# Pairing with a strand, leaning on a helix: a binder for uracil phosphoribosyltransferase

How does a small protein hold a surface that is greasy in one place and charged in the next? The target is a bacterial uracil phosphoribosyltransferase, an enzyme that salvages uracil by turning it into a nucleotide.

Target sequence: MQIHLLNTNNSILMQFVAELRDIHIQSDRARFRKNIERIGQIMAYEISKQLEWKTVEITTPLGTHQSKQLAEQPVLATILRAGLSMHQGLLEFFDHADCAFISAYRKHHHNTHDFDIVVEYLACPNIEGKTLLLIDPMLATGQSIELTYKAILQRGTPKHLHIVSLIGSAEGVNYLKEKLPHATLWLADMDDTLNEDGYIIPGLGDAGDLSFGEKI

The site centers on a target strand, Asp114 to Ala123, where nonpolar residues such as Phe115, Ile117 and Val119 are interspersed with the acids Asp114, Asp116 and Glu120. Beside it, a helix offers Leu147, Lys150, Ala151 and Gln154, with Arg155 at its end. A binder must satisfy backbone, grease and charge together.

Starting binder sequence: MRLTSRFERGRMTATVTVDDNGSPDPDDNRINLRLHANEDVDEDAVDAFMRDSFREAFRRQDEARQ

Structure prediction before any mutation:
């Protein structure tokens, strides 16, 4: 698995992530969403370097130029609801991308070894042979990302899978290395541990709730 | 048209709903699934059952539309 951790050098990305974490700043919901959009744009720039490009001849008012264009737009697959702000940032740069939206989770039954897989919503274009960007801001255990990918495979097999997250855990990264070894992983930041409820520590809290309000 | 299909394989069950939103284009489908299994079932078997359930639900939707 190829892993790109974008905090290895000082950049404005780190300041945006710091504001997402900061309990005194993150309460400004509009700014919280905007900072995730900004990070999504930065990540789109970095991801585009790994995509395929073609040379095209363009006409300017003064002549012609041999320029570069993406050979193919990626498909943006967004995990609801937490992924929406990062989706918007990526879409601003991949502005011809088709979009997919998914809500899926595994639910374990109390007192048994039974579980449910629930796909509450899935709307996805044909992804056969395409580059897929799977967007979830929090890579905690990695289980929801894997499940969501498996649900999307009913729409085809992508040529390339990129997993795009704000903050990952060491556990989640190791899980995806085992389960999705051919995927490319993009992280703005990484933390060492999960708590007993599966939250990233120190993390930032619940990205969905901080962006859009608490769920009932 | 919205069609709900139910499937069983061993101890696993699945319910899949496909809503085509009045469109023949599969890209316009809205889909949900609920799959029940036990942790003793091999994960590859769960994955295959989920994939097969989605596939058959789409086939039934297409057939019923005709």
């Amino acid at each position: 698995m190829q892993i790109h951790l974008l905090n290895t050098n000082n950049s404005i990305l780190m300041q945006f992530v710091a504001e997402l974490r900061d309990i005194h700043i993150q309460s400004d919901r509009a700014r919280f969403r905007k900072n995730i959009e900004r990070i999504g744009q930065i990540m789109a720039y970095e991801i585009s370097k790994q995509l395929e490009w073609k040379t095209v001849e363009i006409t300017t008012p003064l002549g012609t130029h041999q320029s570069k264009q993406l050979a193919e737009q990626p498909v943006l697959a967004t995990i609801l609801r937490a992924g929406l702000s990062m989706h918007q940032g990526l879409l601003e740069f991949f502005d011809h991308a088709d979009c997919a939206f998914i809500s899926a989770y595994r639910k374990h039954h109390h007192n048994t070894h039974d579980f449910d897989i629930v796909v509450e919503y899935l709307a996805c274009p044909n992804i056969e042979g395409k580059t897929l960007l799977l967007i979830d801001p929090m890579l905690a255990t990695g289980q929801s990302i894997e499940l969501t990918y498996k649900a999307i495979l009913q729409r085809g097999t992508p040529k390339h899978l990129h997993i795009v997250s704000l903050i990952g855990s060491a556990e989640g990264v190791n899980y995806l290395k085992e389960k999705l070894p051919h995927a490319t992983l993009w992280l703005a930041d990484m933390d060492d541990t999960l708590n007993e409820d599966g939250y990233i520590i120190p993390g930032l809290g619940d990205a969905g709730d901080l962006s859009f309000g608490e769920k009932i | 048209m919205r069609l709900t299909s139910r499937f069983e394989r061993g101890r696993m069950t699945a319910t899949v709903t496909v809503d085509d939103n009045g469109s023949p284009d599969p890209d316009d489908n809205r889909i949900n699934l609920r799959l029940h299994a036990n942790e003793d079932v091999d994960e590859d078997a769960v994955d295959a059952f989920m994939r097969d359930s989605f596939r058959e639900a789409f086939r039934r939707q297409d057939e019923a539309r005709q």

This 66-residue design, the first incumbent, lays its own strand (about Arg30 to Asn38) along the target's strand and rests a helix nearby. Each new design edits the incumbent and replaces it only if predicted to bind better. All structures and all verdicts here, whether gain, loss or no change, are computed and not measured.

## The paired strand

Give a verdict on P26K + A37D: tighter, looser, or same binding?

Result: Looser, by a wide margin in the prediction, so the incumbent stays. In the incumbent, Ala37 pairs backbone to backbone with the target's Phe115 and packs against it, while Pro26 only grazes Arg155. With both edits, the model no longer settles on a reliable placement, so there are no new contacts to read. One plausible factor is that Asp37 puts a negative charge beside a nonpolar ring and close to the target's Asp116.

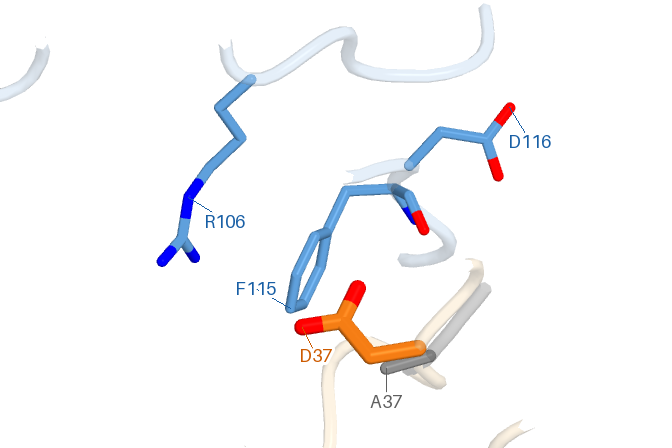
Close-up of A37D laid onto the earlier design's pose, old side chain gray, new one orange, and the target's Arg106, Phe115 and Asp116 blue. Only one of the repeated predictions is pictured each time, with dashes for its possible hydrogen bonds; the text goes by what most predictions agree on, which may be fewer bonds.

Would you expect L33R + L35M to help this binder engage the target?

Result: No, it is predicted to hinder engagement severely, and the incumbent is kept. Leu33 packs on the target's Ile117 and Val119, Leu35 packs on Ile117, and both pair through their backbones. The edited binder has no dependable predicted position. Arg33 would bring a charge to a nonpolar patch, a likely problem, though the design cannot separate it from Met35.

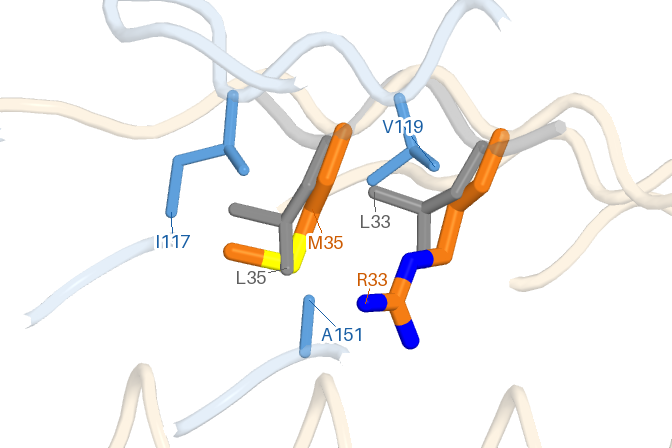
Close-up of L33R and L35M, with the target's Ile117, Val119 and Ala151.

What does L33V + N38D + E39G do to the binding of the binder?

Result: It impairs binding badly, according to the model, and is not carried forward. Three sites change at once: Leu33 on Ile117 and Val119; Asn38, which packs on His113 and hydrogen-bonds to Asp114; and Glu39, which bonds to His108 and His113. Again the binder's placement is uncertain. Gly39 has no side chain with which to replace Glu39's contacts, which may matter, but the blame cannot be divided.

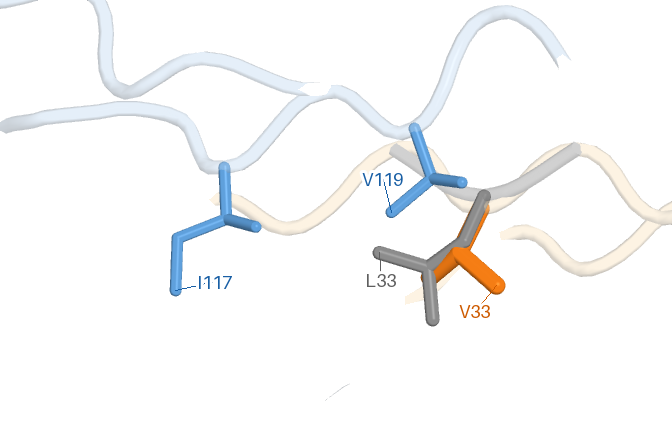
Close-up of L33V laid onto the earlier design's pose, with the target's Ile117 and Val119.

## The loop and the helix

What's the effect of P26Q + M50I on binding to the target?

Result: Negative, a plain loss in the prediction, and the incumbent stands. Gln26 gains a hydrogen bond from its own backbone to Arg155. On the helix, Met50 had packed on the target's Leu147 and Lys150; Ile50 packs on Ile117 instead. Meanwhile Asp27 loses its contacts with Pro125 and Asn126 and its salt bridge with Arg155. Losing that charge pairing probably costs more than the new backbone bond returns.

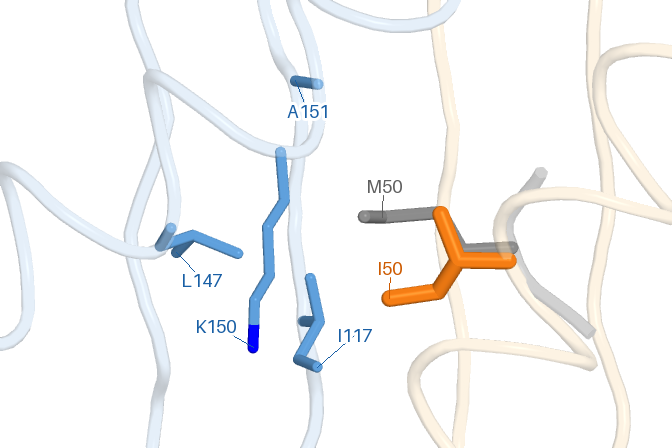
Close-up of M50I, with the target's Ile117, Leu147, Lys150 and Ala151.

Give a verdict on D27Q + A37L + E39T: tighter, looser, or same binding?

Result: Looser, with a large predicted drop, so none of the three is kept. Leu37 keeps the backbone pairing with Phe115 and even adds packing on Ile117. Thr39 still bonds to His113 but gives up His108. Gln27 keeps only its packing on Pro125, and Glu43 trades its salt bridge with Arg106 for one with Lys150, close to the like-charged Glu146. Gln27 is neutral, so it cannot form Asp27's salt bridge with Arg155; that may be part of the cost.

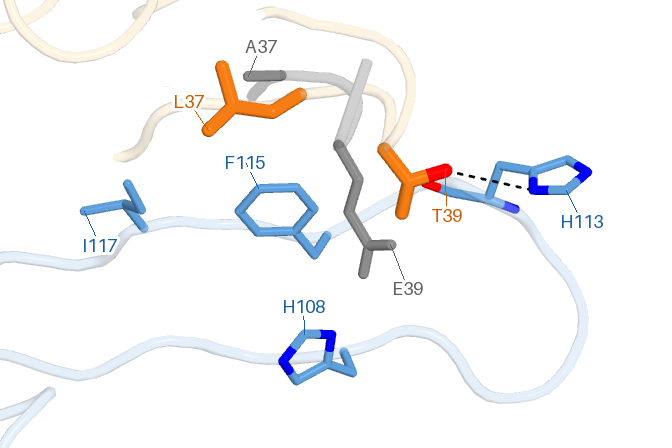
Close-up of E39T and A37L, with the target's His108, His113, Phe115 and Ile117.

Would you expect P26K + A37M to help this binder engage the target?

Result: No, it should hinder engagement, and strongly, if the prediction holds; the incumbent remains. Pro26 does little at the interface, whereas Ala37 sits directly on the target's Phe115. The model finds no trustworthy arrangement for the edited binder. Methionine is much larger than alanine and may crowd this spot, but Lys26 changed too, and the contacts cannot settle the matter.

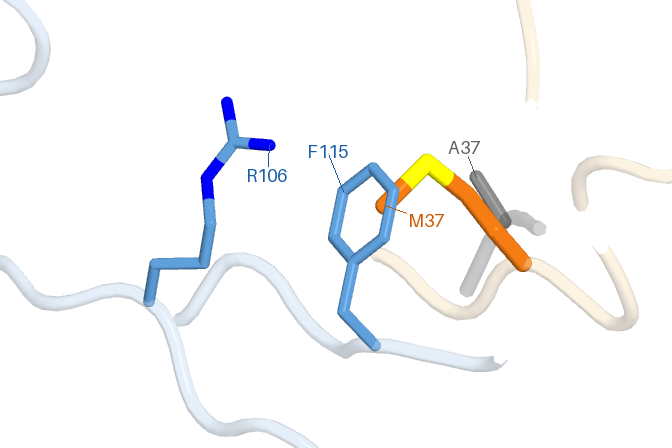
Close-up of A37M laid onto the earlier design's pose, with the target's Arg106 and Phe115.

## Strand and helix together

What does L33W + E43D do to the binding of the binder?

Result: It impairs binding, with a large predicted loss, and the incumbent is unchanged. The binder moves. Trp33 pairs with Ile117 where Leu33 paired with Val119, and it packs on Phe115 and Ile117. Ile31 now pairs with Val119, Asp27 leaves Pro125 and Asn126, and Arg30 leaves Tyr121. Asp43 finds Lys179 in place of Arg106. Tryptophan's bulk may be what leucine's place cannot take, though E43D came along with it.

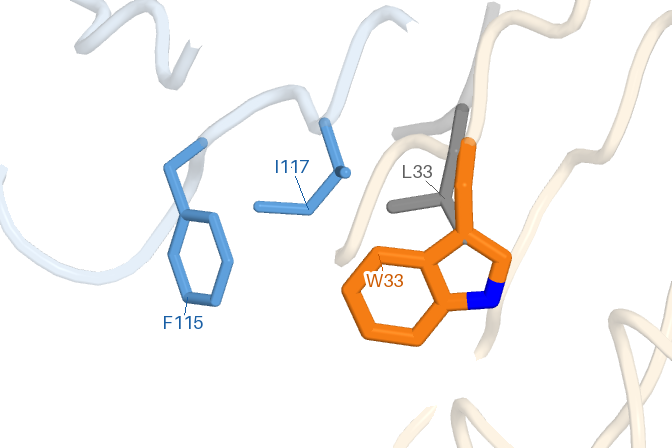
Close-up of L33W, the old binder laid onto the new pose, with the target's Phe115 and Ile117.

What's the effect of N38D + F58M on binding to the target?

Result: Negative, and heavily so in the computed ranking; neither edit is adopted. Asn38 had bonded to Asp114 and packed on His113, but Asp38 hardly meets His113. Met58 likewise has little left of Phe58's packing on Gln154. The binder shifts, and Asp27 gives up Pro125, Asn126 and its salt bridge with Arg155 for packing on Tyr121 and Ala123. An aspartate facing the target's Asp114 would set two negative charges against each other, a reasonable suspicion for part of the loss.

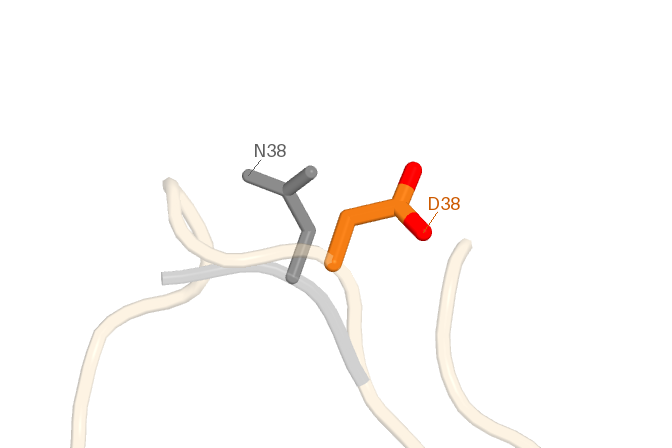
Close-up of N38D, the old binder laid onto the new pose, with no target residue close enough to be drawn.

Give a verdict on L35P + N38D + F54I: tighter, looser, or same binding?

Result: Looser, by a large predicted amount, and the incumbent holds. Leu35 pairs with and packs on Ile117, Asn38 serves Asp114 and His113, and Phe54 on the helix packs on Ala151 and Gln154. After the edits, no placement can be relied upon. Proline lacks the backbone N–H that strands commonly use in pairing, so Pro35 is a likely contributor, though not a proven one.

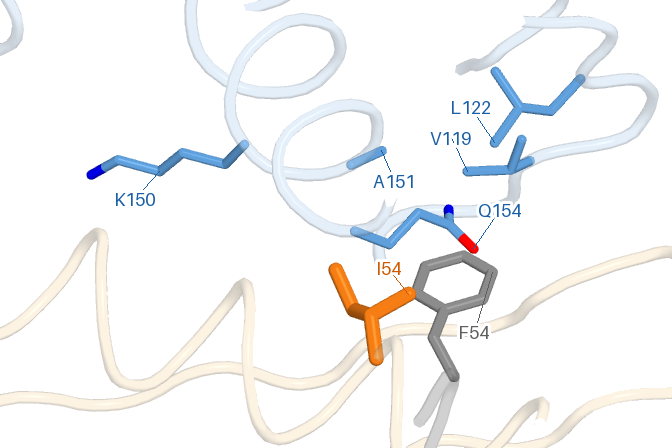
Close-up of F54I, with the target's Val119, Leu122, Lys150, Ala151 and Gln154.

Would you expect L35Y + E43D to help this binder engage the target?

Result: No, the prediction has it hindering engagement greatly, so both edits are dropped. Leu35 lies on Ile117, and Glu43 makes a salt bridge with Arg106. With Tyr35 and Asp43, the modelled binder has no clear seat on the target. Tyrosine is bigger than leucine and carries a polar hydroxyl, which may suit the spot poorly; the shorter Asp43 remains a second suspect.

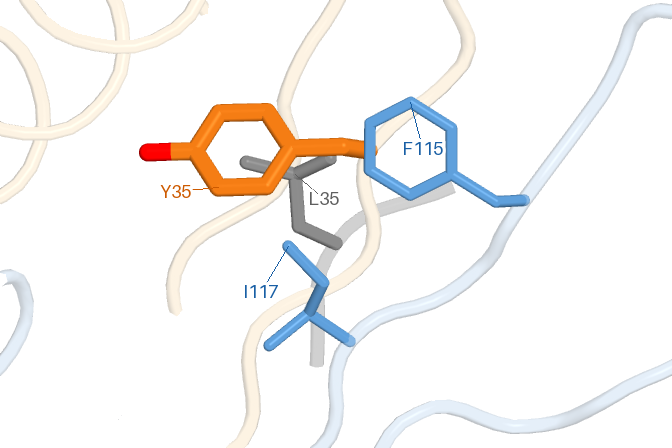
Close-up of L35Y, with the target's Phe115 and Ile117.

## The Arg155 corner

What does D27H + F54L do to the binding of the binder?

Result: It impairs binding, a plain predicted loss, and the incumbent stays. His27 packs on Pro125 and Asn126 and hydrogen-bonds to Arg155, where Asp27 had a salt bridge. Leu54 keeps Gln154 but loses Ala151, while Phe58 picks up packing on Arg155. Histidine lacks aspartate's negative charge, so its hold on Arg155 is probably weaker, though Leu54 may share the cost.

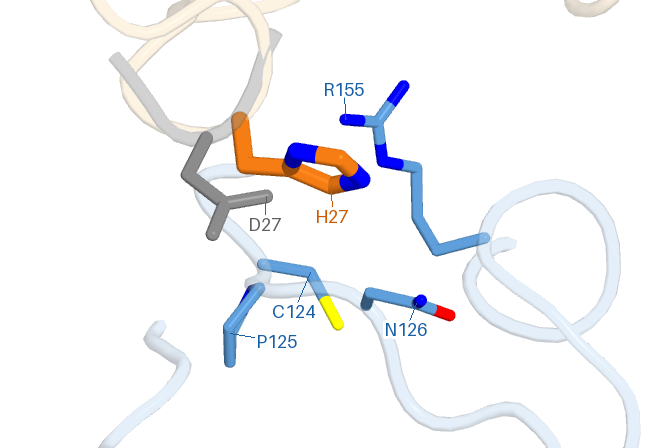
Close-up of D27H, with the target's Cys124, Pro125, Asn126 and Arg155.

What's the effect of N29Y + I31V + F58R on binding to the target?

Result: Positive, a plain predicted gain, and all three edits enter the new incumbent. Asn29 had only skimmed Leu122 and Ala123; Tyr29 packs on Arg155. Val31 keeps both the pairing with Leu122 and the packing on it. Arg58 gives up Phe58's packing on Gln154 and sits near the like-charged Arg155, which looks unhelpful. Phe54 adds packing on Val119, while Asp27 lets go of Pro125 and Asn126. An aromatic ring can rest well against an arginine, so Tyr29 is an attractive explanation, but nothing isolates it.

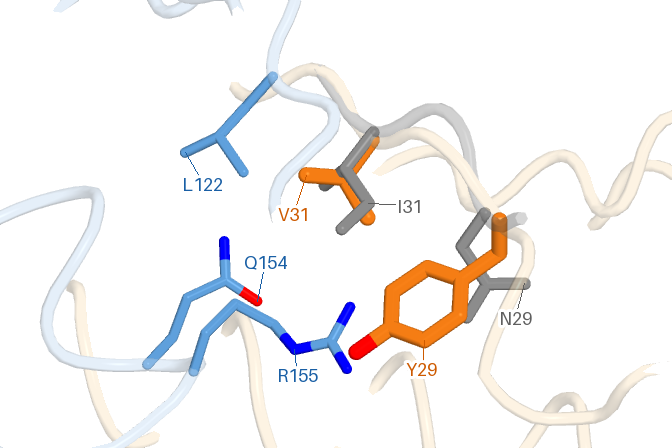
Close-up of I31V and N29Y, with the target's Leu122, Gln154 and Arg155.

## The middle of the strand

Give a verdict on L35A + H36S + N38G: tighter, looser, or same binding?

Result: Looser, and far so by prediction; the incumbent keeps its place. Ala35 still pairs with Ile117 but no longer packs on it. Ser36 holds Asp116 yet loses His36's bond to Asp114, and Gly38 barely reaches Asp114 or Phe115. Farther off, Tyr29 comes away from Arg155 and Glu39 loses its backbone pairing with His113, although Asp27 regains Pro125 and Asn126. Three smaller side chains simply cover less of the target, the likeliest common thread.

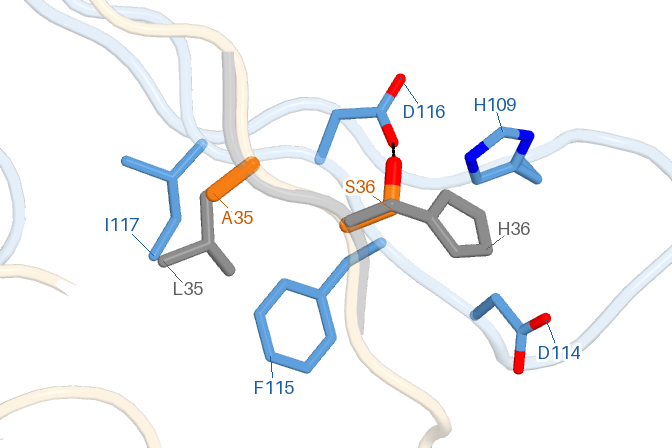
Close-up of H36S and L35A, with the target's His109, Asp114, Phe115, Asp116 and Ile117.

Would you expect L33Y + R34Y to help this binder engage the target?

Result: No, it is expected to hinder engagement, by a plain margin, and the incumbent stays. Tyr33 keeps the pairing and packing with Val119 but loses Ile117. Tyr34 hydrogen-bonds to Asp116, where Arg34 had a salt bridge, and packs on Asp116 and Val118. Asn32 and Asn38 gain side-chain bonds to the target's backbone, yet Tyr29 loses Arg155. Neutral tyrosine cannot replace arginine's charge opposite Asp116, which may explain some of the loss.

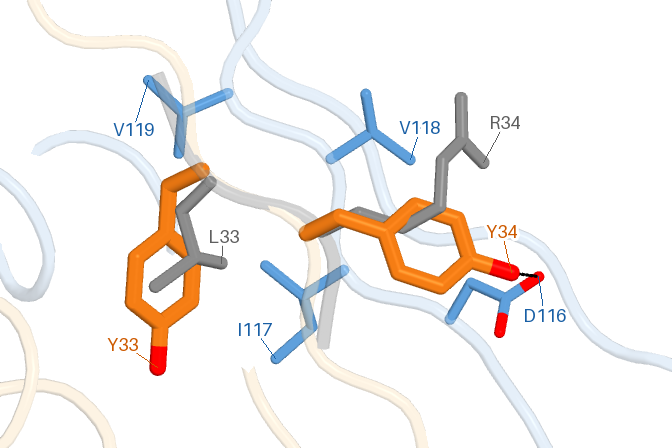
Close-up of L33Y and R34Y, with the target's Asp116, Ile117, Val118 and Val119.

What does L33R + E39L do to the binding of the binder?

Result: It impairs binding, with a severe predicted loss, and neither edit survives. Leu33 packs on Ile117 and Val119; Glu39 bonds to His108, pairs with His113 and packs on His113 and Phe115. The new model gives no firm location for the binder. The edits put charge where the target is nonpolar and grease where it offers polar histidines, a mismatch that probably contributes.

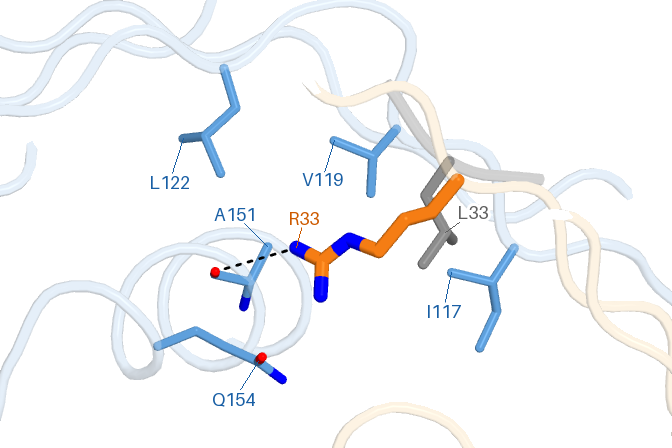
Close-up of L33R, with the target's Ile117, Val119, Leu122, Ala151 and Gln154.

What's the effect of L33N + H36Q on binding to the target?

Result: Negative, and strongly so in the prediction; the incumbent is untouched. Asn33 keeps its backbone pairing and its packing on Val119 but loses Ile117. Gln36 makes neither of His36's bonds to Asp114 and Asp116. Tyr29 also leaves Arg155, while Asp27 recovers Pro125 and Asn126, and Arg55 gains a bond to the backbone of Leu153. Polar asparagine is a poor match for the nonpolar pair under position 33, one likely reason among several.

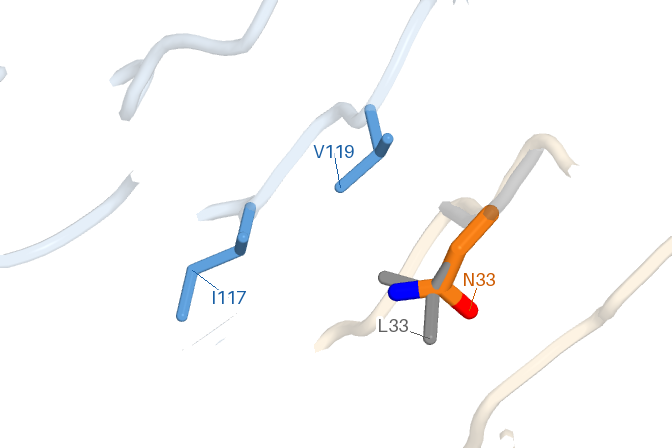
Close-up of L33N, with the target's Ile117 and Val119.

## Where strand and helix meet Val119

Give a verdict on L33M + F54M: tighter, looser, or same binding?

Result: Tighter, a plain predicted improvement, so both methionines join the incumbent. Met33 keeps everything Leu33 had: Ile117, Val119 and the backbone pairing. Met54 stays on Val119 and Gln154, swapping Ala151 for Leu122. Arg51 now packs on Leu153 and Gln154, and Arg58 no longer crowds Arg155, though Arg34 comes near the like-charged Lys107. Methionine is nonpolar and flexible, which may help it fit here; the two edits cannot be ranked.

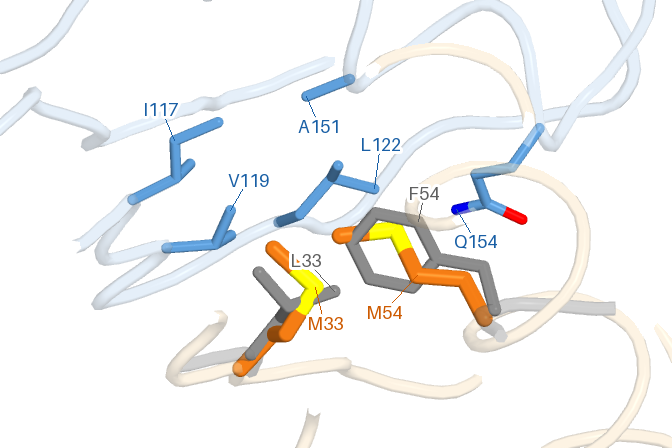
Close-up of F54M and L33M, with the target's Ile117, Val119, Leu122, Ala151 and Gln154.

## The start of the strand

Would you expect R30V + N32Q to help this binder engage the target?

Result: Yes, it should help, with a plain predicted gain, and both edits are carried forward. Val30 packs on Tyr121 just as Arg30 did. Gln32 exchanges Asn32's packing on Glu120 for a side-chain hydrogen bond to that residue's backbone. Arg34 also moves out of Lys107's reach. Valine favors strand structure, so it may steady the pairing, but Gln32's new bond is an equally fair candidate.

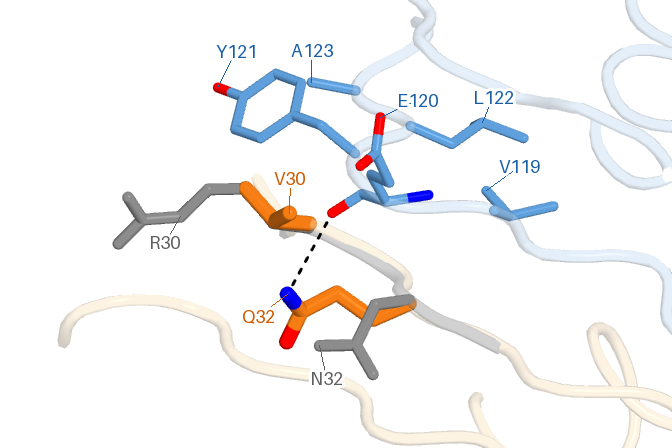
Close-up of R30V and N32Q, with the target's Val119, Glu120, Tyr121, Leu122 and Ala123.

## The finished interface

That last incumbent is the best design overall, predicted to bind far better than the start. It carries N29Y, R30V, I31V, N32Q, L33M, F54M and F58R.

Final binder sequence: MRLTSRFERGRMTATVTVDDNGSPDPDDYVVQMRLHANEDVDEDAVDAFMRDSMREARRRQDEARQ

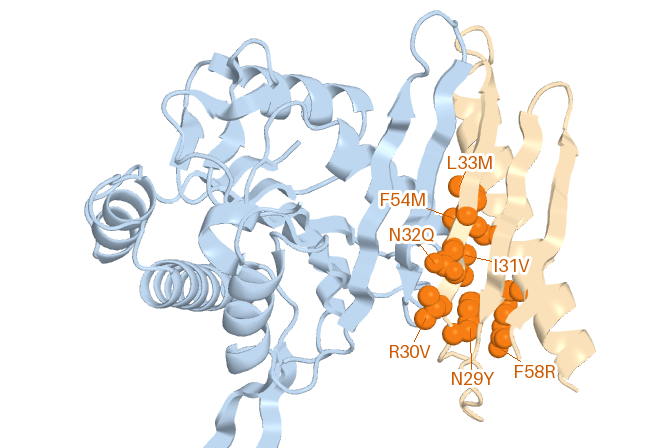
The whole final complex, target pale blue and binder pale orange, with the side chains that differ from the start as orange spheres.

## What this target wants from a binder

The predictions favor a binder strand that pairs with the target from Phe115 to Leu122, with each side chain matched to its neighbor. Position 33 wants a nonpolar chain of middling size: leucine and methionine serve, while designs with valine, asparagine, arginine, tyrosine or tryptophan all lose. Position 35 looks best as leucine on Ile117, and position 37 as small alanine on Phe115, although every replacement there came with other edits.

At the polar end, the predictions favor His36 and Asn38 for Asp114, with His36 also reaching Asp116, and Glu39 for His108 and His113. An aspartate at 38 appears only in losing designs. Glu43 suits Arg106, and its shortening to aspartate never appears in a winner.

At the Arg155 corner, Asp27 supplies the charge and Tyr29 an aromatic surface that also hydrogen-bonds in the final model. On the helix, Asp47 pairs with Lys150, Met50 packs on Leu147, Lys150 and Ala151, and Met54 covers Val119 and Leu122. Arg51 and Arg55 add contacts around Leu153 and Gln154, but they and Asp47 were never varied, so their importance is untested.

What to avoid, then, is charge over Ile117 and Val119, negative charge facing Asp114, and trimming several strand side chains at once. Because every design changed at least two residues, these are well-supported leanings, not isolated proofs, and whether the final binder truly binds remains unknown.